# Minibinder variants against 30S ribosomal protein S30

The target is 30S ribosomal protein S30 from Pseudomonadota.

Target sequence: MEVEVQARGLSAAPFLRQHARQRMKSALGRFRYSVHAVSVRLGDINGPRGGADKLCRIVVRLKNSSLVVIEELGDDIFQVIDKVADRVHQSVSRQVGRIKRNGRGGPGRPNLLDSPELLPEAV

Starting binder, the first template: MTFAFNVTPSQLRRLEELRAKRNREFAAVMNDGGLGRAERRRRFREIWRGYMQEVRDMLAADARAQ

Computed backbone of the complex, before any changes:
């Protein structure tokens, strides 16, 4: 399970990236065999001068090619990270449960135009 | 204001277009030098709510078209 975190317009970005990475690993660790990749984008709408307008987007790509997207806008970056981590755990748990009940033991079947990849690059 | 949804790859492309529109609207607010901190905050939340509604509308329209 690969976790990639990017931060834009935030002070202490290296610390925030490490914190977000740790929270994603904790939130998704039990699903690591179902998760192909996790993309986290952190930002502040106000840019480098900062403010109370924090943004986070998580895109989780599951091994069956399903995409789970969580987005949050909030006042405090640590609270935003905590909320998205709790929500991503809940959303992925539900989606993994759906996959198992549908009897998919092998590779995912193609969806309509099954297109493999790229995590979004912008916040 | 948390928003969570499942998407297909084709929906992800359209989501990126909605996100780009949202980001242009954010930038317009940032470029308005007459706005104070509280007014920028209010405008960002209005833009966010509009974005969320557009995403919901896209997902609902795709569900109807099945």
């Amino acid at each position: 399970m690969e976790v990639e975190v990017q931060a834009r317009g935030l002070s202490a970005a290296p610390f925030l990236r490490q914190h977000a990475r740790q929270r994603m690993k904790s939130a998704l660790g039990r699903f690591r065999y179902s998760v192909h990749a996790v993309s986290v984008r952190l930002g502040d709408i106000n840019g480098p001068r900062g403010g109370a307008d924090k943004l986070c987007r998580i895109v989780v790509r599951l091994k069956n090619s399903s995409l789970v997207v969580i987005e949050e806008l909030g006042d405090d970056i640590f609270q935003v990270i905590d909320k998205v981590a709790d929500r991503v755990h809940q959303s992925v748990s539900r989606q993994v449960g759906r996959i198992k009940r549908n009897g998919r033991g092998g590779p995912g079947r193609p969806n309509l135009l099954d297109s493999p990849e790229l995590l979004p690059e912008a916040v | 204001m948390t928003f969570a949804f499942n998407v297909t790859p084709s929906q992800l492309r359209r989501l990126e277009e909605l996100r780009a529109k949202r980001n242009r609207e954010f930038a317009a607010v940032m470029n308005d030098g007459g706005l104070g901190r509280a007014e920028r905050r209010r405008r960002f939340r209005e833009i966010w709510r509009g974005y969320m509604q557009e995403v919901r509308d896209m997902l609902a329209a795709d569900a109807r078209a099945q």

All structures and binding outcomes here are computed predictions, not measurements.

## Trial 1: V7F/R19W

V7F/R19W ranks far worse than the template. In the binder's strand, Val7 pairs backbone to backbone with target Leu67, whereas Phe7 pairs with target Ser65 in a shifted pose. In the binder's first helix, Trp19 lies against target Arg57 and Val59 but lacks Arg19's salt bridge to target Glu71. This trial alone cannot separate the two changes.

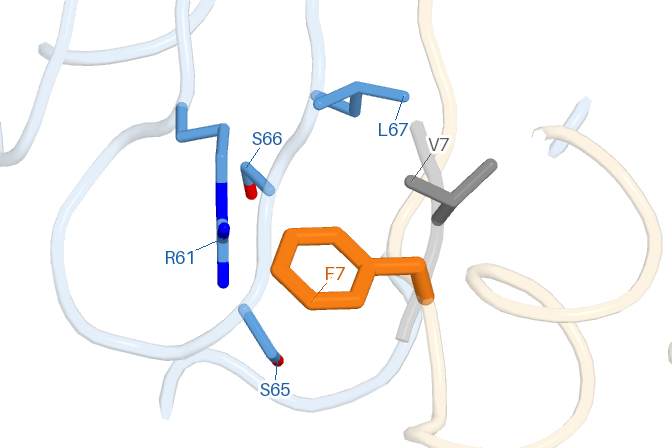
V7F, with the old side chain gray, the new one orange, and target Arg61, Ser65, Ser66 and Leu67 blue. Each close-up shows one of several predicted models, with close polar atoms joined by dashes; some don't hold up in repeat predictions, and the text doesn't count them.

## Trial 2: W48H

With W48H, the design ranks far worse. Trp48, in the binder's second helix, covers target Leu55, Glu71, Glu72 and Leu73, while histidine reaches only Leu73. The smaller, more polar ring probably leaves this patch poorly buried.

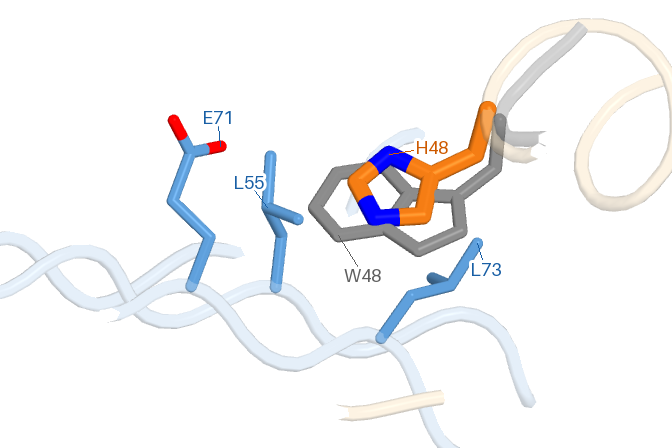
W48H beside target Leu55, Glu71 and Leu73.

## Trial 3: A4D/N6D

The strand changes A4D/N6D rank worse. Binder Ala4 rests on target Arg87, but Asp4 only grazes target Val68 and Gln95, and binder Asp6 loses the light contacts of Asn6. The pose shifts, and the binder's N-terminus gives up backbone hydrogen bonds to target Glu72 and Leu73, which may explain the drop.

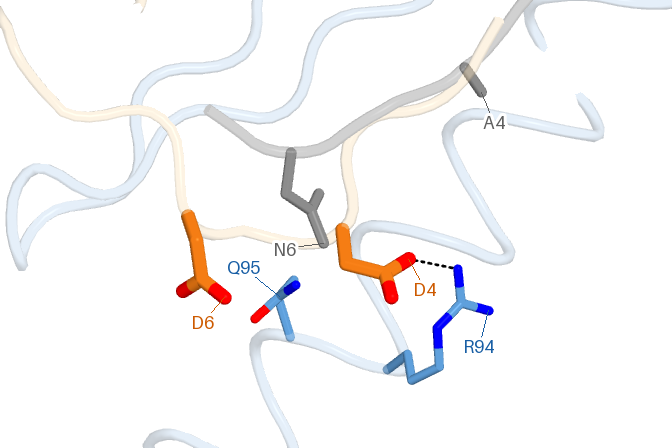
A4D/N6D with target Arg94 and Gln95.

## Trial 4: R19D/R40M

R19D/R40M ranks far worse. The changes remove like-charge pairings of binder Arg19 with target Arg57 and binder Arg40 with target Arg49, but also Arg19's salt bridge to target Glu71. Aspartate might repel that glutamate, though the variant cannot be placed reliably enough to tell.

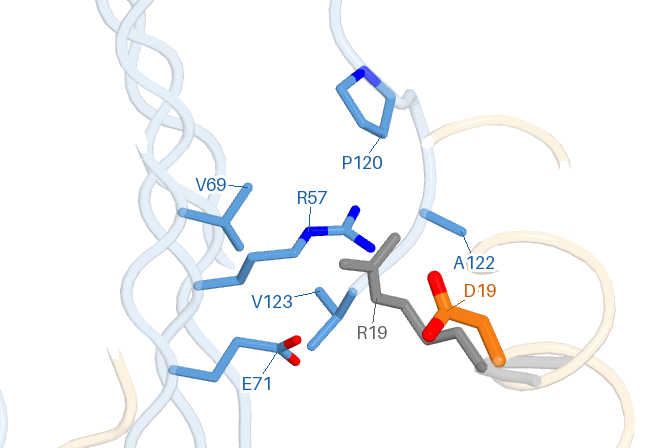
R19D overlaid on the template's pose, near target Arg57, Val69 and Glu71.

## Trial 5: N6V/R45V

Combining N6V and R45V gives a design that ranks worse. Binder Val6 gains packing against target Gln95. In the binder's second helix, Val45 loses everything Arg45 holds on the target: salt bridges to Asp53 and Asp75, a hydrogen bond to the Ala52 backbone, and contact with Leu73. That loss likely outweighs the gain.

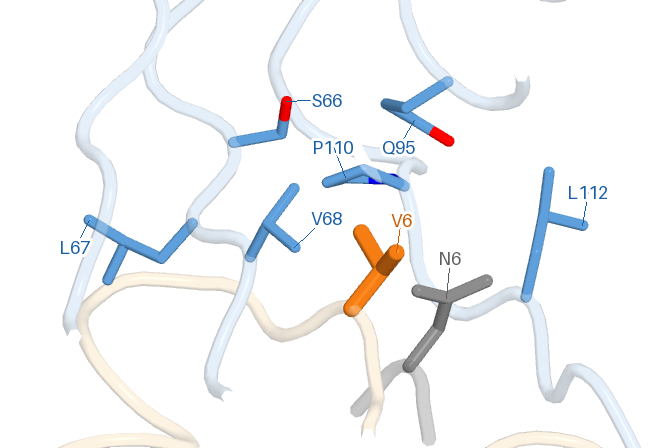
N6V among target Leu67, Val68 and Gln95.

## Trial 6: Y51K

Y51K ranks far worse. Tyr51, in the binder's second helix, both leans on target Glu71 and hydrogen-bonds to it. Lysine offers a complementary charge, yet the predicted pose becomes uncertain, suggesting that charge cannot replace the ring and its hydroxyl.

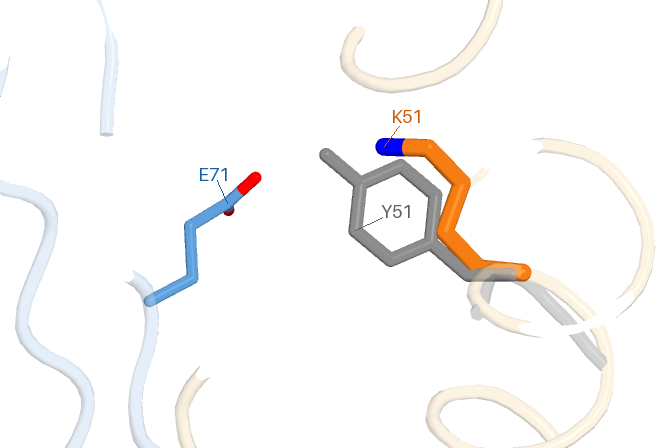
Y51K overlaid on the template's pose, beside target Glu71.

## Trial 7: L12F

L12F ranks better and becomes the template. Leu12, in the binder's first helix, contacts only target Leu67, while Phe12 spans target Val59, Leu67 and Val69. The larger ring appears to cover this hydrophobic face of the sheet more fully.

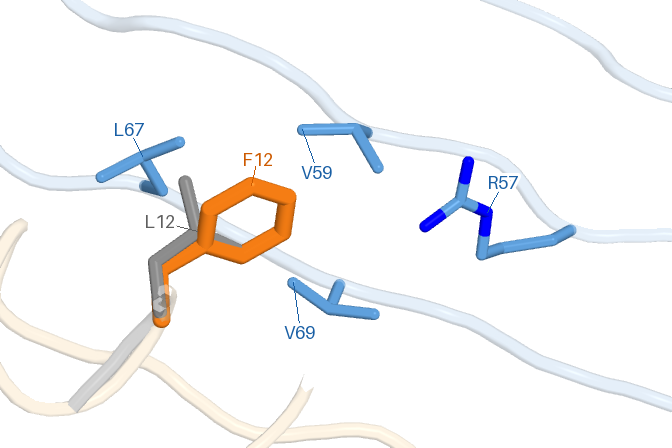
L12F with target Arg57, Val59, Leu67 and Val69.

## Trial 8: R45T/R56H

Against the new template, R45T/R56H ranks far worse. Binder Thr45 makes no lasting contact, so the arginine's bridges to target Asp53 and Asp75 disappear again. Binder position 56 only brushes target Leu112 with either side chain, making R45T the likelier cause.

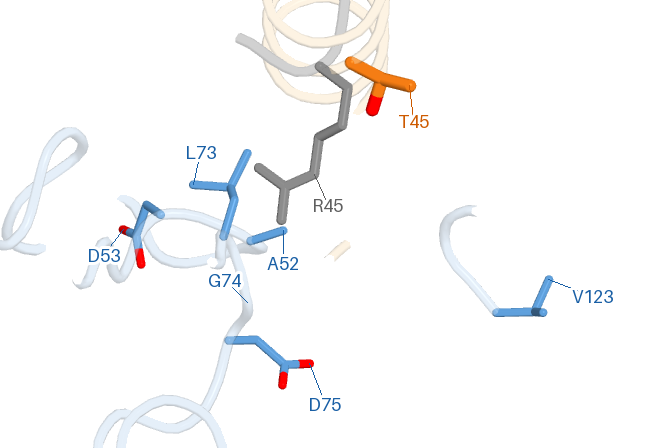
R45T with target Ala52, Asp53, Leu73 and Asp75.

## Trial 9: R41Y/Y51K

The R41Y/Y51K variant ranks far worse. Binder Arg41 bonds to the target's Ala52 backbone and Asp75, whereas Tyr41 simply rests against target Ala52 and Asp53. Binder Arg45 also loses its links to target Ala52 and Asp75, and binder Lys51 does not hold target Glu71. Given trial 6, Y51K could suffice to explain the result.

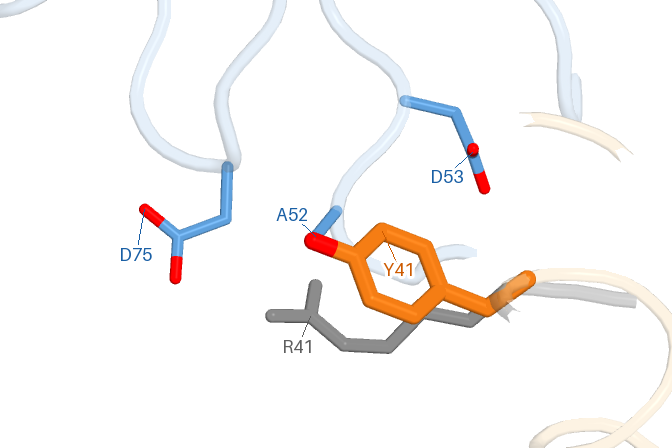
R41Y near target Ala52, Asp53 and Asp75.

## Trial 10: F44V

F44V ranks about the same and is not kept. In the binder's second helix, Val44 retains Phe44's contacts with target Ile45 and Asp53 and adds target Leu73. A smaller hydrophobic side chain seems sufficient here.

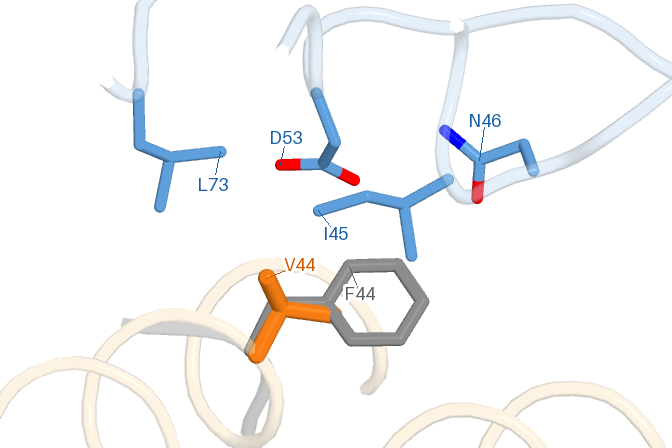
F44V among target Ile45, Asn46, Asp53 and Leu73.

## Trial 11: V7K

With V7K, the binder ranks far worse. Its Val7 pairs with and leans against target Leu67, but Lys7 merely skims target Asn111 and Leu113. The strand slips in register, so binder Phe3 pairs with target Val69 instead of Glu71. As the pose also moves in the variant carrying Phe7, compact, strand-favoring valine may help set the alignment.

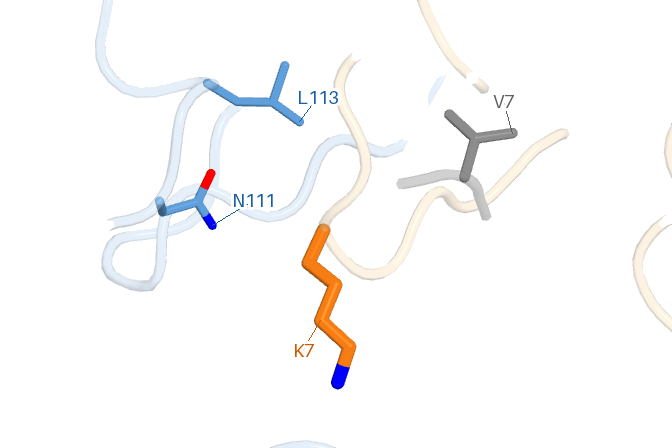
V7K with target Asn111 and Leu113.

## Trial 12: W48K

W48K ranks far worse. Binder Lys48 forms a salt bridge with target Asp53 and still touches Leu73, but uncovers target Leu55, Glu71 and Glu72. Binder Arg45 and Arg41 lose their bridges to target Asp53 and Asp75, respectively. Lysine apparently sacrifices packing while competing with existing charge pairs.

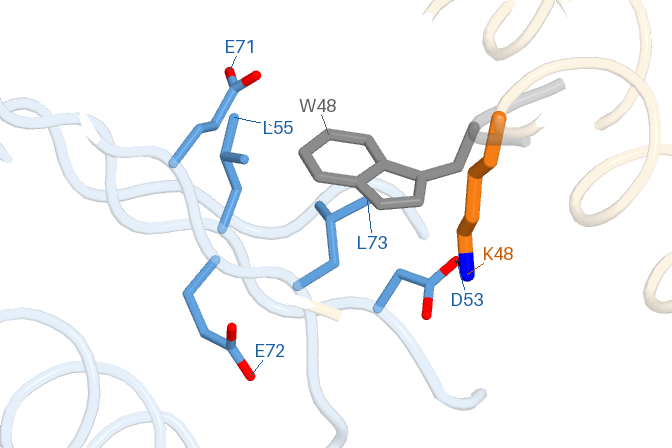
W48K with target Asp53, Leu55, Glu71 and Leu73.

## Trial 13: F5V/N6D

F5V/N6D ranks better, and both changes enter the template. Binder Val5 keeps Phe5's backbone pairing with target Val69. Binder Asp6 trades Asn6's hydrogen bond to target Gln95 for glancing contacts. These contacts do not explain the gain, and neither change can be credited alone.

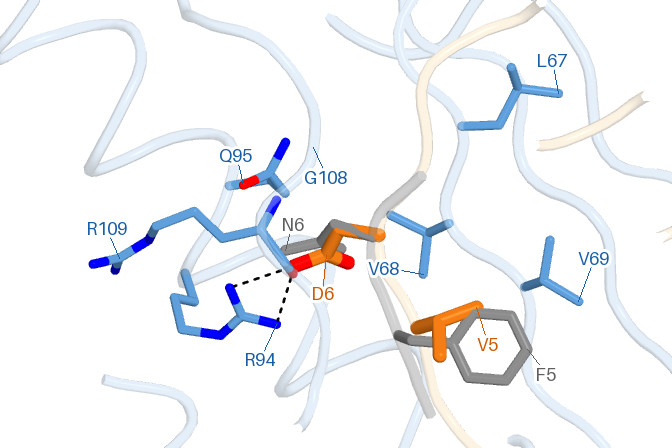
F5V/N6D near target Leu67, Val69, Arg94 and Gln95.

## Trial 14: W48F

The W48F design ranks better and is carried forward. Binder Phe48 drops tryptophan's contact with target Glu72 but still covers Leu55, Glu71 and Leu73. Set beside histidine and lysine, it suggests that a hydrophobic ring spanning this patch is what matters. Its advantage over tryptophan is not evident from the contacts.

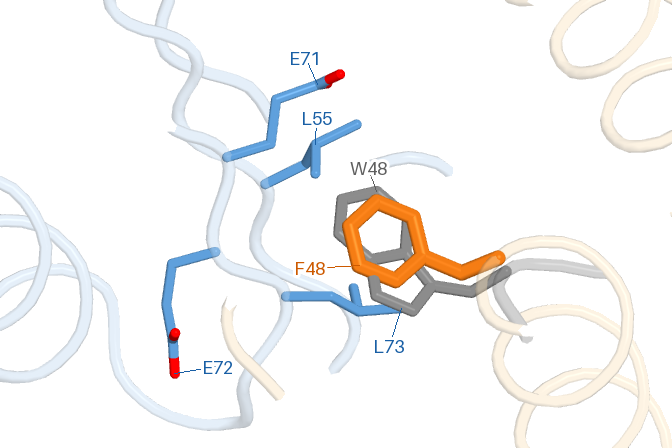
W48F with target Leu55, Glu71, Glu72 and Leu73.

## Trial 15: F12Q

F12Q ranks far worse. Binder Gln12 keeps target Leu67 but loses Val59 and Val69, and binder Pro9 comes away from target Ser65 and Leu67. Like leucine, glutamine covers less than phenylalanine, and its polar amide probably suits this surface poorly.

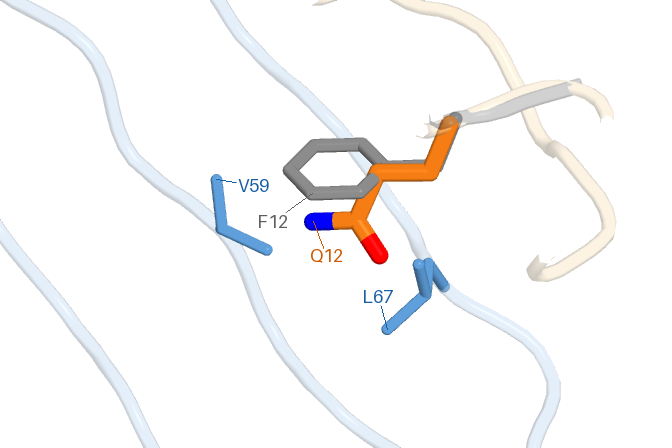
F12Q beside target Val59 and Leu67.

## Trial 16: R19W

R19W leaves the ranking essentially unchanged, so the template stays. Binder Trp19 still lies against target Arg57 and removes a positive charge near target Arg41 and Arg57. However, binder Glu16 loses its salt bridge to target Arg57, and binder Arg22 now sits close to that like charge, so the effects may cancel. This points to V7F as the main liability in trial 1, although the templates differ.

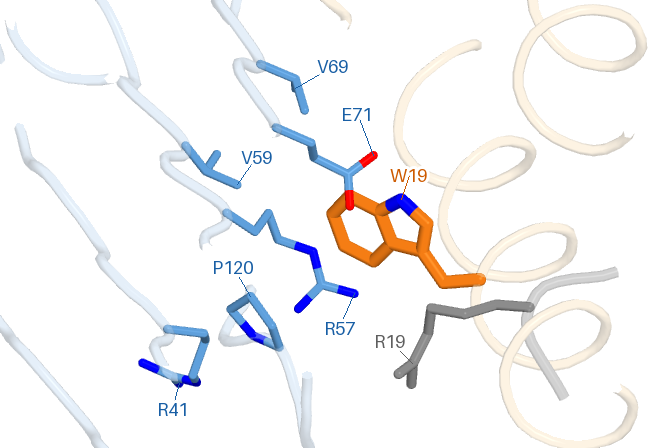
R19W among target Arg41, Arg57, Val59 and Glu71.

## Final design: F5V/N6D/L12F/W48F

The best design overall is that of trial 14, which ranks far better than the start and has a confidently predicted interface. In this model, binder Asp6 forms a salt bridge with target Arg94.

Final sequence: MTFAVDVTPSQFRRLEELRAKRNREFAAVMNDGGLGRAERRRRFREIFRGYMQEVRDMLAADARAQ

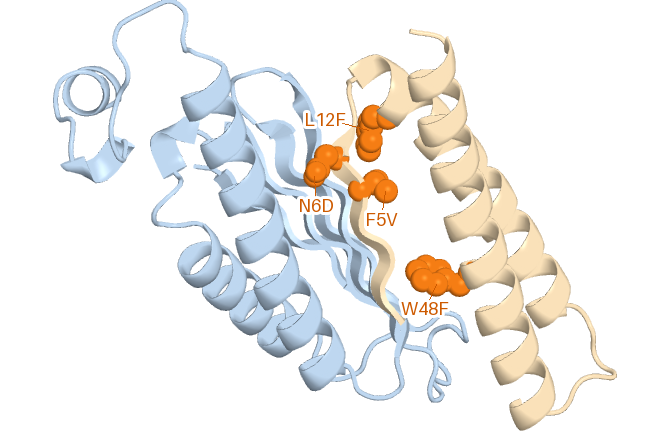
The final complex, with the target pale blue, the binder pale orange, and the F5V/N6D/L12F/W48F side chains as orange spheres.

## What the target wants from a binder

The predictions favor a binder strand that extends the target's sheet, with binder positions 1, 3, 5 and 7 pairing with target Leu73, Glu71, Val69 and Leu67. Valine suits position 7, and Val5 with Asp6 is favored as a pair.

On the binder's helices, they favor Phe12 over target Val59, Leu67 and Val69, Phe48 over target Leu55 and Leu73, and Tyr51 against target Glu71. Binder Arg45, and perhaps Arg41, appears valuable beside the target's acidic loops, though neither is changed alone. Binder position 44 tolerates valine, and position 19 tolerates tryptophan.

In the binder, the predictions argue against polar replacements at 12 and 48, lysine at 7 or 51, and probably a bulky ring at 7 or a short, neutral side chain at 45.